# Reshaping an antibody interface against a bacterial EndoU protein

An arginine on one of the target's strands meets the antibody's first heavy-chain loop while lying close to another arginine on the antibody itself. The target is an EndoU nuclease domain-containing protein from Bacillaceae, and the binder is an antibody Fv. All structures and changes in binding described here are computed, not measured.

Target sequence: MEGNSKEGWKHIVDGHVIGKKGKTLFPKHMGEGEIKNLIMESVEKGGIRTKHPDGTMEYVYNPNKYGISEMITIVSKDGIIRTSYPTKGISVVTKQ

Starting antibody: VH: QITLKESGPTLVKPTQTLTLTCTFSGFLYSISSIQASWIRQPPGKALEWLASINYQDDKFYNPSLKSRLTVTKDTSKNQVVLTMTNMDPVDTATYYCARIFMDAADYWGQGTLVTVSS VL: DIQMTQSPSSLSTSVGDRVTITCRASQDIDDDLAWYQQKPGKAPKLLIYDADRLGSGVASRFSGSGSGTDFTFTISSLQPEDVATYFCQQSEDQAWTFGQGTKLEIK

Folding the sequences together gives this model.
């Protein structure tokens, strides 16, 4: 999982690890390796919530660990992870 | 396929409170993980963002209208609700709900024209 | 508040021509910019997000570029069905702002 500031890991870090105002954050106690592994798990074990006409897939996954109860991962038709973010959980907060 | 539909009154009198409901359908899962936005467009004018609600029910409002707006999410009904108080004829517009995807609106409702007049 | 200024406000050109519309932000918004197409009586349709990413099911003749404060939307070869009003939108701080729109017509 690699990418630039628009896609992949760099996009996830900018938006949901370091974070931007109004975005949900991966819990601060998670390391980079744990976040990457969880994102890959979400595609492997998650269910498709939405399939876009261009083949982009939205996966929903309920990991029930790290204080995350639900997360979303967006994958292109070519298998490239565009972004991922937690949506629910006791440790999921929105950046101020 | 995801669809959104706005519902509510099409005619309101000045000073009344407007309540609009956006109903999401075509989801395999609850809308609890959906971000939504309300946008309006006065006839022949630009789009104006009103309010948004995220995955955690955090709410964001247009600063110029904040005191008049409330947005809520009812995940049991797959609905997002907008309330706007003290309506005025200048608030006459088509009101849209939209799903937020990648910080943009990728699915829009058809819109509902709300006319504010005596 | 971040203001978005579009130019031109209207444009009339011929089928097959290249169309260019610009949008300027009052402050740096990185690549948090989207472009929409709106036909009369219809809801807007997302064409471009993140400044240069094509929306789902959008024709490849549409493209976007730019970052920071200056953004460009291009139709490489205008088609009759592209008659519409086009809007830019910024999302840098969760408080969305739209440009005033560009009305595109065919001569």
């Amino acid at each position: 999982m690699e990418g630039n500031s628009k896609e992949g890991w760099k996009h996830i870090v900018d938006g949901h690890v370091i974070g931007k105002k109004g975005k949900t954050l991966f819990p601060k106690h998670m390391g980079e390796g744990e976040i990457k592994n969880l994102i890959m798990e979400s595609v492997e074990k998650g269910g498709i919530r939405t399939k876009h006409p261009d083949g982009t897939m939205e996966y929903v996954y309920n990991p029930n660990k790290y204080g995350i109860s639900e997360m979303i991962t967006i994958v292109s038709k070519d298998g490239i992870i565009r972004t991922s973010y937690p949506t629910k959980g006791i440790s999921v907060v929105t950046k101020q | 396929q995801i669809t959104l539909k706005e519902s509510g009154p099409t005619l309101v009198k000045p000073t009344q409170t407007l309540t609009l409901t956006c109903t999401f359908s075509g989801f395999l899962y609850s809308i609890s993980s959906i971000q939504a936005s309300w946008i309006r467009q006065p006839p022949g004018k630009a789009l104006e963002w009103l309010a948004s609600i995220n995955y955690q029910d955090d709410k964001f409002y247009n600063p110029s209208l904040k005191s008049r707006l409330t947005v809520t999410k009812d995940t049991s009904k797959n609905q997002v609700v907008l309330t706007m108080t003290n309506m005025d004829p200048v608030d006459t517009a088509t009101y849209y709900c939209a799903r937020i995807f990648m910080d943009a609106a990728d699915y829009w409702g058809q819109g509902t024209l709300v006319t504010v007049s005596s | 508040d971040i203001q978005m200024t579009q130019s031109p406000s209207s444009l009339s050109t011929s089928v097959g021509d290249r169309v260019t519309i610009t949008c300027r932000a009052s402050q740096d918004i990185d690549d948090d910019l989207a472009w929409y197409q709106q036909k009369p009586g219809k809801a807007p349709k997302l064409l471009i997000y993140d400044a240069d990413r094509l929306g789902s099911g959008v024709a490849s003749r549409f493209s976007g570029s730019g970052s920071g404060t200056d953004f460009t939307f291009t139709i490489s070869s205008l088609q009759p069905e592209d008659v519409a009003t086009y809007f830019c939108q910024q999302s840098e701080d969760q408080a969305w702002t739209f440009g005033q729109g560009t009305k595109l017509e065919i001569k």

Numbering runs sequentially along each chain and follows no antibody convention. Each mutant is built on and compared with the current lead, initially the starting antibody.

## Heavy-chain Tyr29His and light-chain Arg53Tyr

This pair leaves predicted binding about the same. In CDR-H1, histidine keeps the tyrosine's contact with target Arg49 but loses target Val60. In CDR-L2, Tyr53 gives up a salt bridge to target Glu7 but rests against target Arg82 without bringing a like charge. These effects may cancel, and neither replacement is kept.

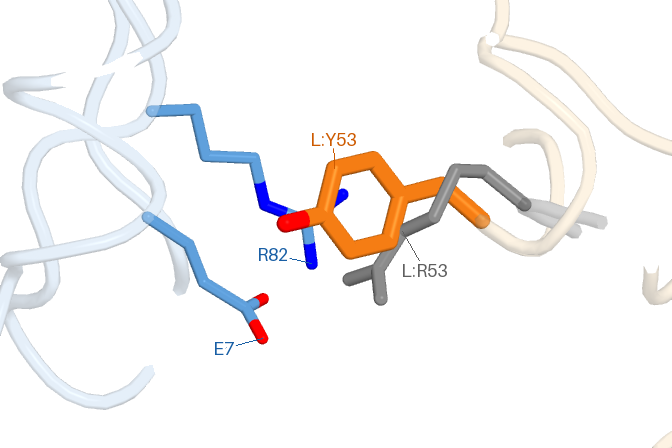
Light-chain Arg53Tyr beside target Glu7 and Arg82, with the old side chain gray, the new one orange and target residues blue. Only one of the repeated predictions is pictured each time, with dashes for its possible hydrogen bonds; the text counts only contacts that most of the models share.

## Light-chain Arg53Tyr and Glu92Asp

Predicted affinity is essentially unchanged, so the current lead stays. This time Tyr53 replaces the salt bridge with a hydrogen bond to target Glu7 and also touches target Lys6 and Arg82. In CDR-L3, the shorter Asp92 loses a marginal contact with target Lys20.

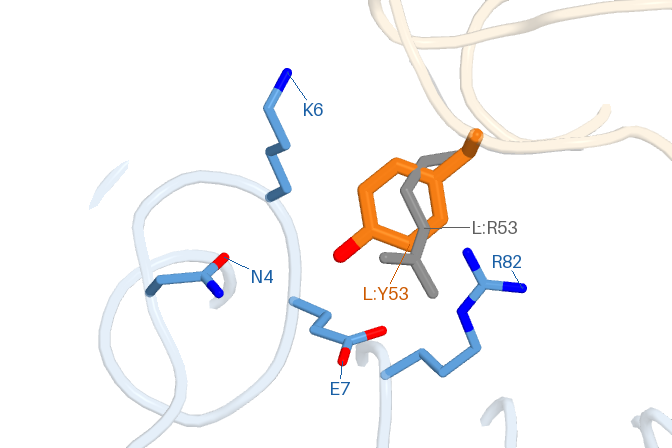
Light-chain Arg53Tyr with target Asn4, Lys6, Glu7 and Arg82.

## Light-chain Tyr49Gln and Gln94Thr

The mutant is predicted to bind about as well as the current lead and is set aside. Removing framework Tyr49 costs a hydrogen bond to target Arg82, while CDR-L3 position 94 shifts from target Gly22 to Lys21. Heavy-chain Met102 and light-chain Arg53 settle against target Arg82, which may compensate.

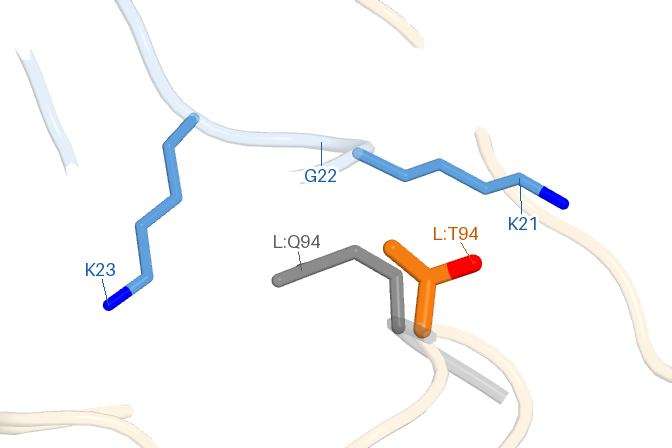
Light-chain Gln94Thr with target Lys21, Gly22 and Lys23.

## Heavy-chain Tyr55Lys and Tyr107Asn

These replacements are predicted to destabilize the complex greatly and are dropped. In the current lead, CDR-H2 Tyr55 lies against target Tyr85 and Thr87 and hydrogen-bonds to the former, whereas CDR-H3 Tyr107 only grazes target His52 and Pro53. The mutant cannot be placed reliably on the target. Losing the more engaged ring is the likelier cause, but the pair does not isolate it.

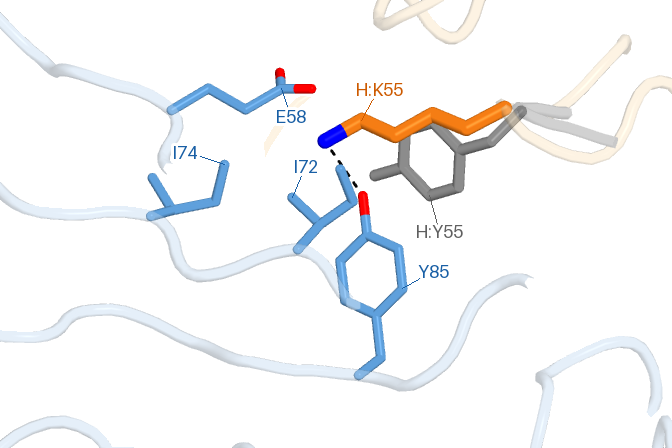
Heavy-chain Tyr55Lys with target Glu58, Ile72, Ile74 and Tyr85, the old binder laid onto the new pose.

## Heavy-chain Tyr29His and Gln35Glu

Predicted binding is stronger, and this CDR-H1 mutant becomes the current lead. His29 loses the tyrosine's contacts with target Arg49 and Val60, and Glu35 merely brushes target Tyr85, where glutamine made no lasting contact.

The local contacts do not explain the gain. The effect may be indirect: heavy-chain Tyr55 gains a hydrogen bond to target Thr24, and heavy-chain Gln56 moves its hydrogen bond from the backbone of target Val92 to that of Thr87.

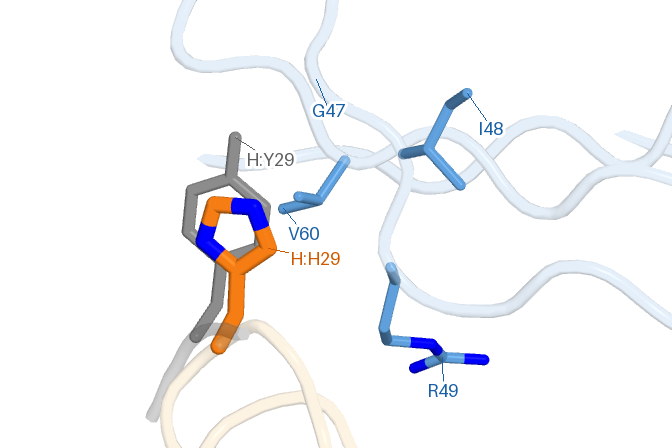
Heavy-chain Tyr29His with target Gly47, Ile48, Arg49 and Val60.

## Heavy-chain Tyr55Arg and Asp58Leu

Predicted affinity is far lower, and the mutant is discarded. It removes two CDR-H2 side chains: Tyr55, seated among target Thr24, Tyr85 and Thr87, and Asp58, hydrogen-bonded to target Thr94. No trustworthy arrangement of the complex emerges, so the new contacts are unknown, though a leucine side chain cannot supply that hydrogen bond.

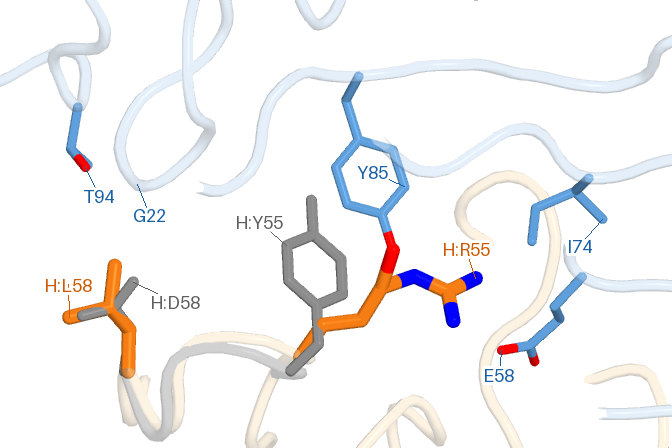
Heavy-chain Tyr55Arg and Asp58Leu with target Gly22, Glu58, Ile74, Tyr85 and Thr94, the old binder laid onto the new pose.

## Heavy-chain Tyr55Arg and light-chain Ser56Gly

Here predicted binding is weaker, and the current lead stands. Heavy-chain Arg55 reaches target Ile72 and hydrogen-bonds to target Tyr85, but abandons the tyrosine's contacts with target Thr24, Thr87 and Lys88. In CDR-L2, glycine loses the serine's hydrogen bond to the backbone of target Asp54. A flexible cation seems a poor substitute for the ring, although either replacement could contribute.

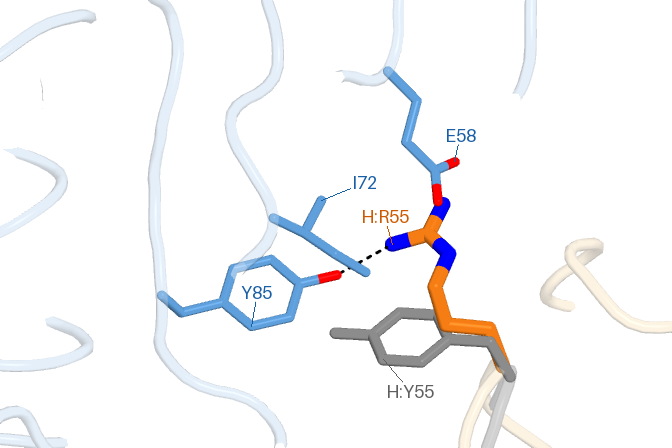
Heavy-chain Tyr55Arg with target Glu58, Ile72 and Tyr85, the old binder laid onto the new pose.

## Light-chain Arg53Ile and Ser56Pro

The predicted stability of the complex hardly moves, and neither replacement is retained. Ile53 forfeits the salt bridge to target Glu7 and only skims target Arg82. Pro56 exchanges the hydrogen bond to target Asp54 for contact with target His52. This part of CDR-L2 appears tolerant, perhaps because removing a positive charge near Arg82 offsets the lost polar contacts.

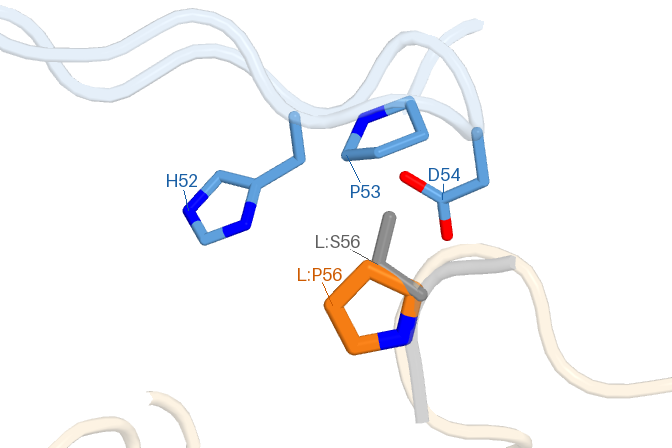
Light-chain Ser56Pro with target His52, Pro53 and Asp54.

## Heavy-chain Gln56Tyr and light-chain Asp93Lys

This mutant has much weaker predicted binding and is rejected. In the current lead, heavy-chain Gln56 touches target Thr24 and hydrogen-bonds to the backbone of target Thr87, while light-chain Asp93 just reaches target Lys21. The mutant's placement is too uncertain to interpret. Tyrosine might crowd CDR-H2, or the new lysine might be repelled by the target's lysine-rich loop.

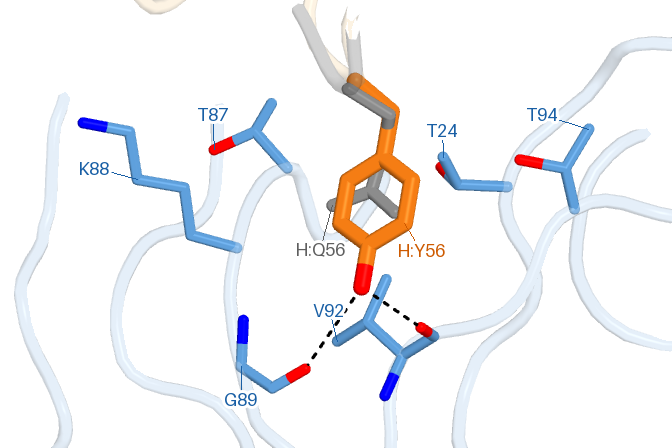
Heavy-chain Gln56Tyr with target Thr24, Thr87, Lys88, Gly89, Val92 and Thr94.

## Heavy-chain Tyr55Leu and Phe60Leu

Together, the two leucines are predicted to destabilize the complex, and they are not kept. Leu55 still touches target Thr24, Tyr85 and Thr87, but the hydrogen bonds made at this position disappear. Leu60 loses the phenylalanine's contact with target Gly22. Hydrophobic character alone therefore seems insufficient in CDR-H2, where flat rings or the tyrosine hydroxyl may matter.

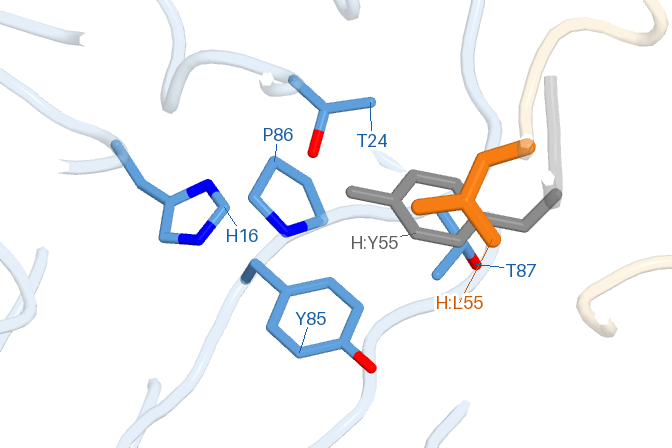
Heavy-chain Tyr55Leu with target His16, Thr24, Tyr85, Pro86 and Thr87.

## Heavy-chain Phe101His and light-chain Asp52Asn

Predicted affinity is lower, leaving the current lead in place. In CDR-H3, histidine keeps the phenylalanine's contacts with target Glu58 and Ile74 but loses target His52. In CDR-L2, neutral asparagine cannot preserve the salt bridge to target Lys6. Both replacements roughly conserve shape, which suggests that the nonpolar ring, the negative charge or both are useful.

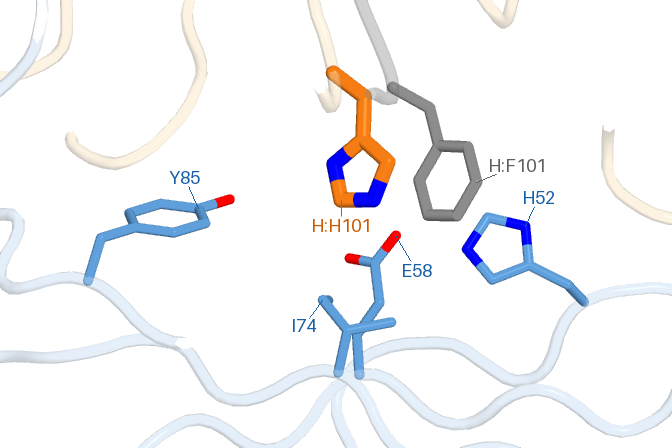
Heavy-chain Phe101His with target His52, Glu58, Ile74 and Tyr85.

## Heavy-chain Ala36Val and light-chain Arg53Tyr

This combination is predicted to stabilize the complex and becomes the current lead. Light-chain Tyr53 hydrogen-bonds to target Glu7 in place of the salt bridge and removes the like charge near target Arg82. Neither alanine nor valine at CDR-H1 position 36 has a persistent target contact.

Earlier mutants containing Tyr53 show no net gain, so valine may help by adjusting the antibody's internal packing. The background has also changed, however, and neither replacement can take sole credit.

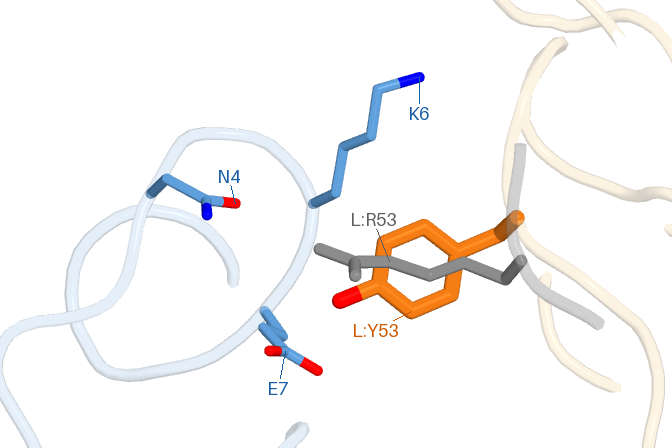
Light-chain Arg53Tyr with target Asn4, Lys6 and Glu7.

## Heavy-chain Gln56His

With this single replacement, predicted affinity is far higher, and the mutant becomes the current lead. In the preceding design, Gln56 has only glancing contacts. Histidine nestles against target Thr24 and Val92 and hydrogen-bonds to target Thr94 and the Val92 backbone.

The gain belongs to this replacement. A compact ring that can both donate and accept hydrogen bonds plausibly fits this partly polar surface better than a flexible amide. CDR-H1 also adjusts, with heavy-chain Ser32 gaining a hydrogen bond to target Glu70.

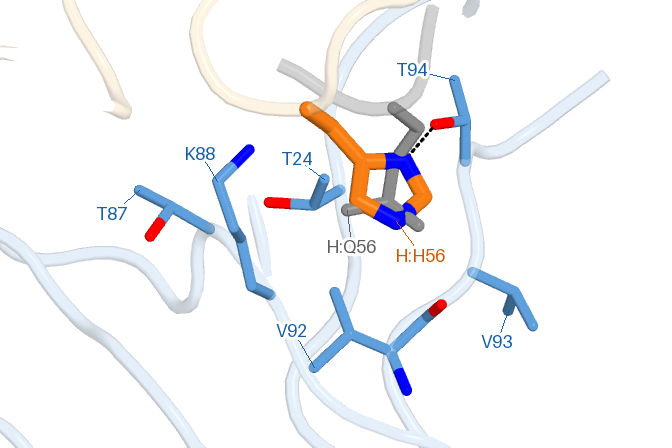
Heavy-chain Gln56His with target Thr24, Thr87, Lys88, Val92, Val93 and Thr94.

## Light-chain Glu92Asp

Shortening this side chain makes no appreciable difference to predicted binding, and glutamate stays. Its faint contact with target Lys20 disappears, suggesting that the contact contributes little.

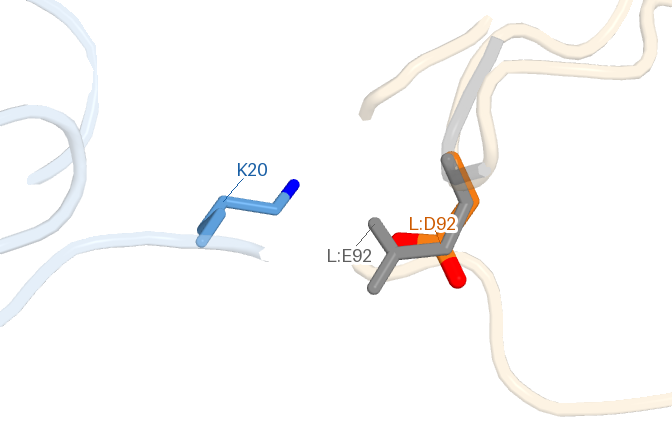
Light-chain Glu92Asp with target Lys20.

## Heavy-chain His29Tyr and light-chain Tyr53Arg

Restoring these starting residues makes predicted binding weaker, so the current lead is retained. Heavy-chain Tyr29 keeps target Arg49 and trades target Gly47 for Ile48 and Val60, while neighbouring heavy-chain Leu28 loses its backbone hydrogen bond to Arg49. Light-chain Arg53 regains the salt bridge to target Glu7 but again places a positive charge by target Arg82.

The forward exchange is neutral in the starting antibody, so the value of this pair appears to depend on the other replacements present.

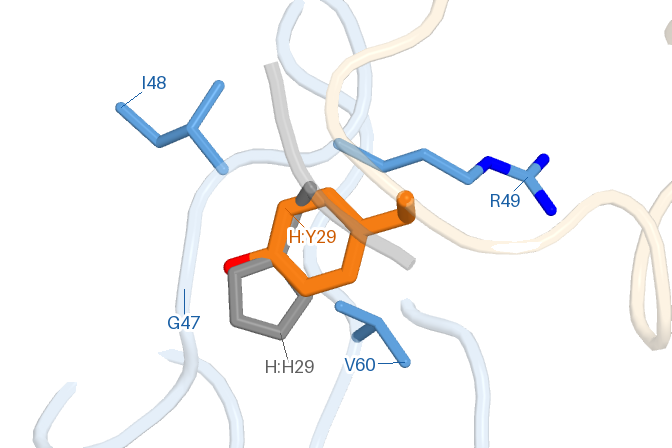
Heavy-chain His29Tyr with target Gly47, Ile48, Arg49 and Val60.

## Light-chain Asp50Thr

Predicted affinity holds level, and the replacement is not adopted. In CDR-L2, a backbone hydrogen bond to target Lys6 gives way to simple packing against the same residue. An acidic side chain seems dispensable at this position.

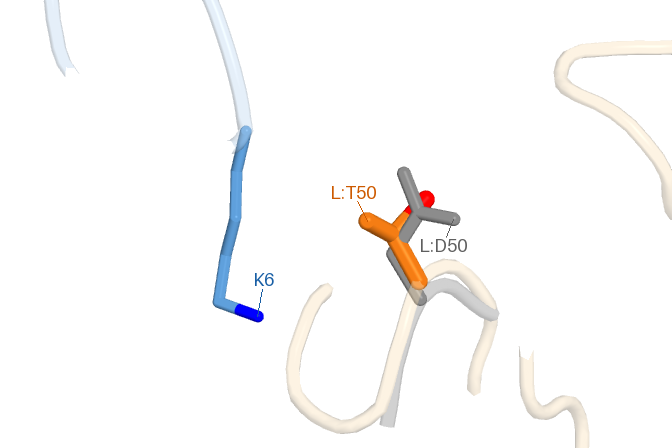
Light-chain Asp50Thr with target Lys6.

## Heavy-chain Phe27Tyr and Ser32Phe

This mutant is predicted neither to stabilize nor to destabilize the complex noticeably, and the current lead stays. Tyr27 keeps target Arg49 and adds target Thr50. Phe32 exchanges a hydrogen bond to target Glu70 for contact with target Arg49 and Val60. Meanwhile, heavy-chain His29 loses its contacts, so the added bulk may simply redistribute packing within CDR-H1.

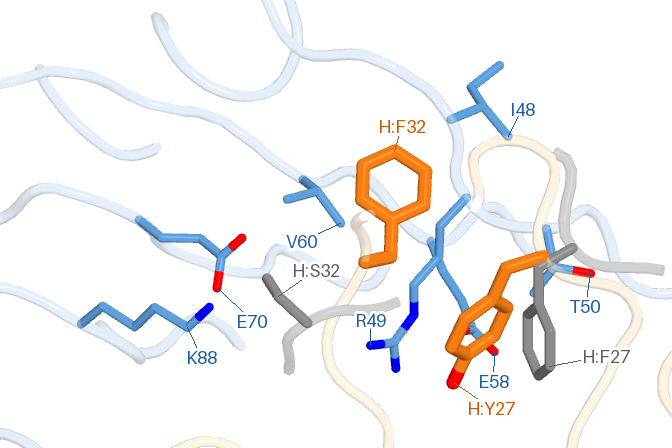
Heavy-chain Phe27Tyr and Ser32Phe with target residues including Arg49, Thr50, Val60 and Glu70.

## Heavy-chain Asp58Gln and light-chain Glu92Asp

Predicted binding is weaker, and the pair is dropped. Heavy-chain Gln58 preserves the hydrogen bond to target Thr94, and light-chain position 92 still grazes target Lys20, so the direct contacts offer no explanation.

Because Glu92Asp alone is neutral in this same lead, Asp58Gln is the probable cause, perhaps through its lost charge or greater length. Further away, CDR-H1 also loses a hydrogen bond to target Glu70.

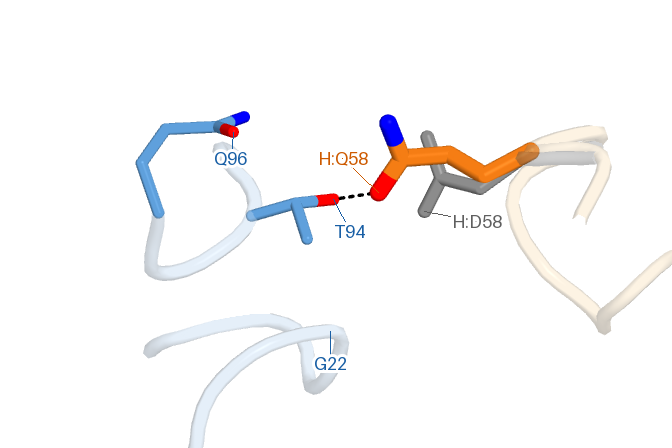
Heavy-chain Asp58Gln with target Gly22, Thr94 and Gln96.

## The resulting antibody

The best design overall carries heavy-chain Tyr29His, Gln35Glu, Ala36Val and Gln56His, together with light-chain Arg53Tyr. Its predicted binding is far stronger than that of the starting antibody, and its interface is modelled with confidence.

Final antibody: VH: QITLKESGPTLVKPTQTLTLTCTFSGFLHSISSIEVSWIRQPPGKALEWLASINYHDDKFYNPSLKSRLTVTKDTSKNQVVLTMTNMDPVDTATYYCARIFMDAADYWGQGTLVTVSS VL: DIQMTQSPSSLSTSVGDRVTITCRASQDIDDDLAWYQQKPGKAPKLLIYDADYLGSGVASRFSGSGSGTDFTFTISSLQPEDVATYFCQQSEDQAWTFGQGTKLEIK

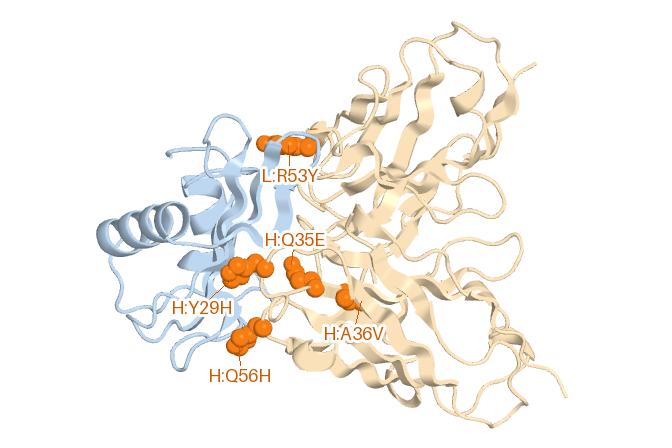
The whole final complex, with the target pale blue, the binder pale orange and side chains that differ from the start shown as orange spheres.

## What this target wants from a binder

The predictions favor a CDR-H2 that combines rings with hydrogen bonding. The clearest case is histidine at heavy-chain position 56, facing target Thr24, Val92 and Thr94. Around it, they favor heavy-chain Tyr55 against target Tyr85 and Thr87, a short acid at heavy-chain 58 by target Thr94, and probably heavy-chain Phe60 over target Gly22.

Elsewhere the evidence comes from paired replacements. It supports a nonpolar ring at heavy-chain 101 against target His52 and Ile74, and an acid at light-chain 52 for target Lys6. In the final background, which includes heavy-chain Glu35 and Val36, it also supports heavy-chain His29 beside target Arg49 together with an uncharged light-chain Tyr53 between target Glu7 and Arg82. Light-chain positions 50 and 92 tolerate the replacements tried.

The predictions argue against lysine, arginine or leucine at heavy-chain 55, against giving up the aspartate at heavy-chain 58, and against combining tyrosine at heavy-chain 56 with lysine at light-chain 93.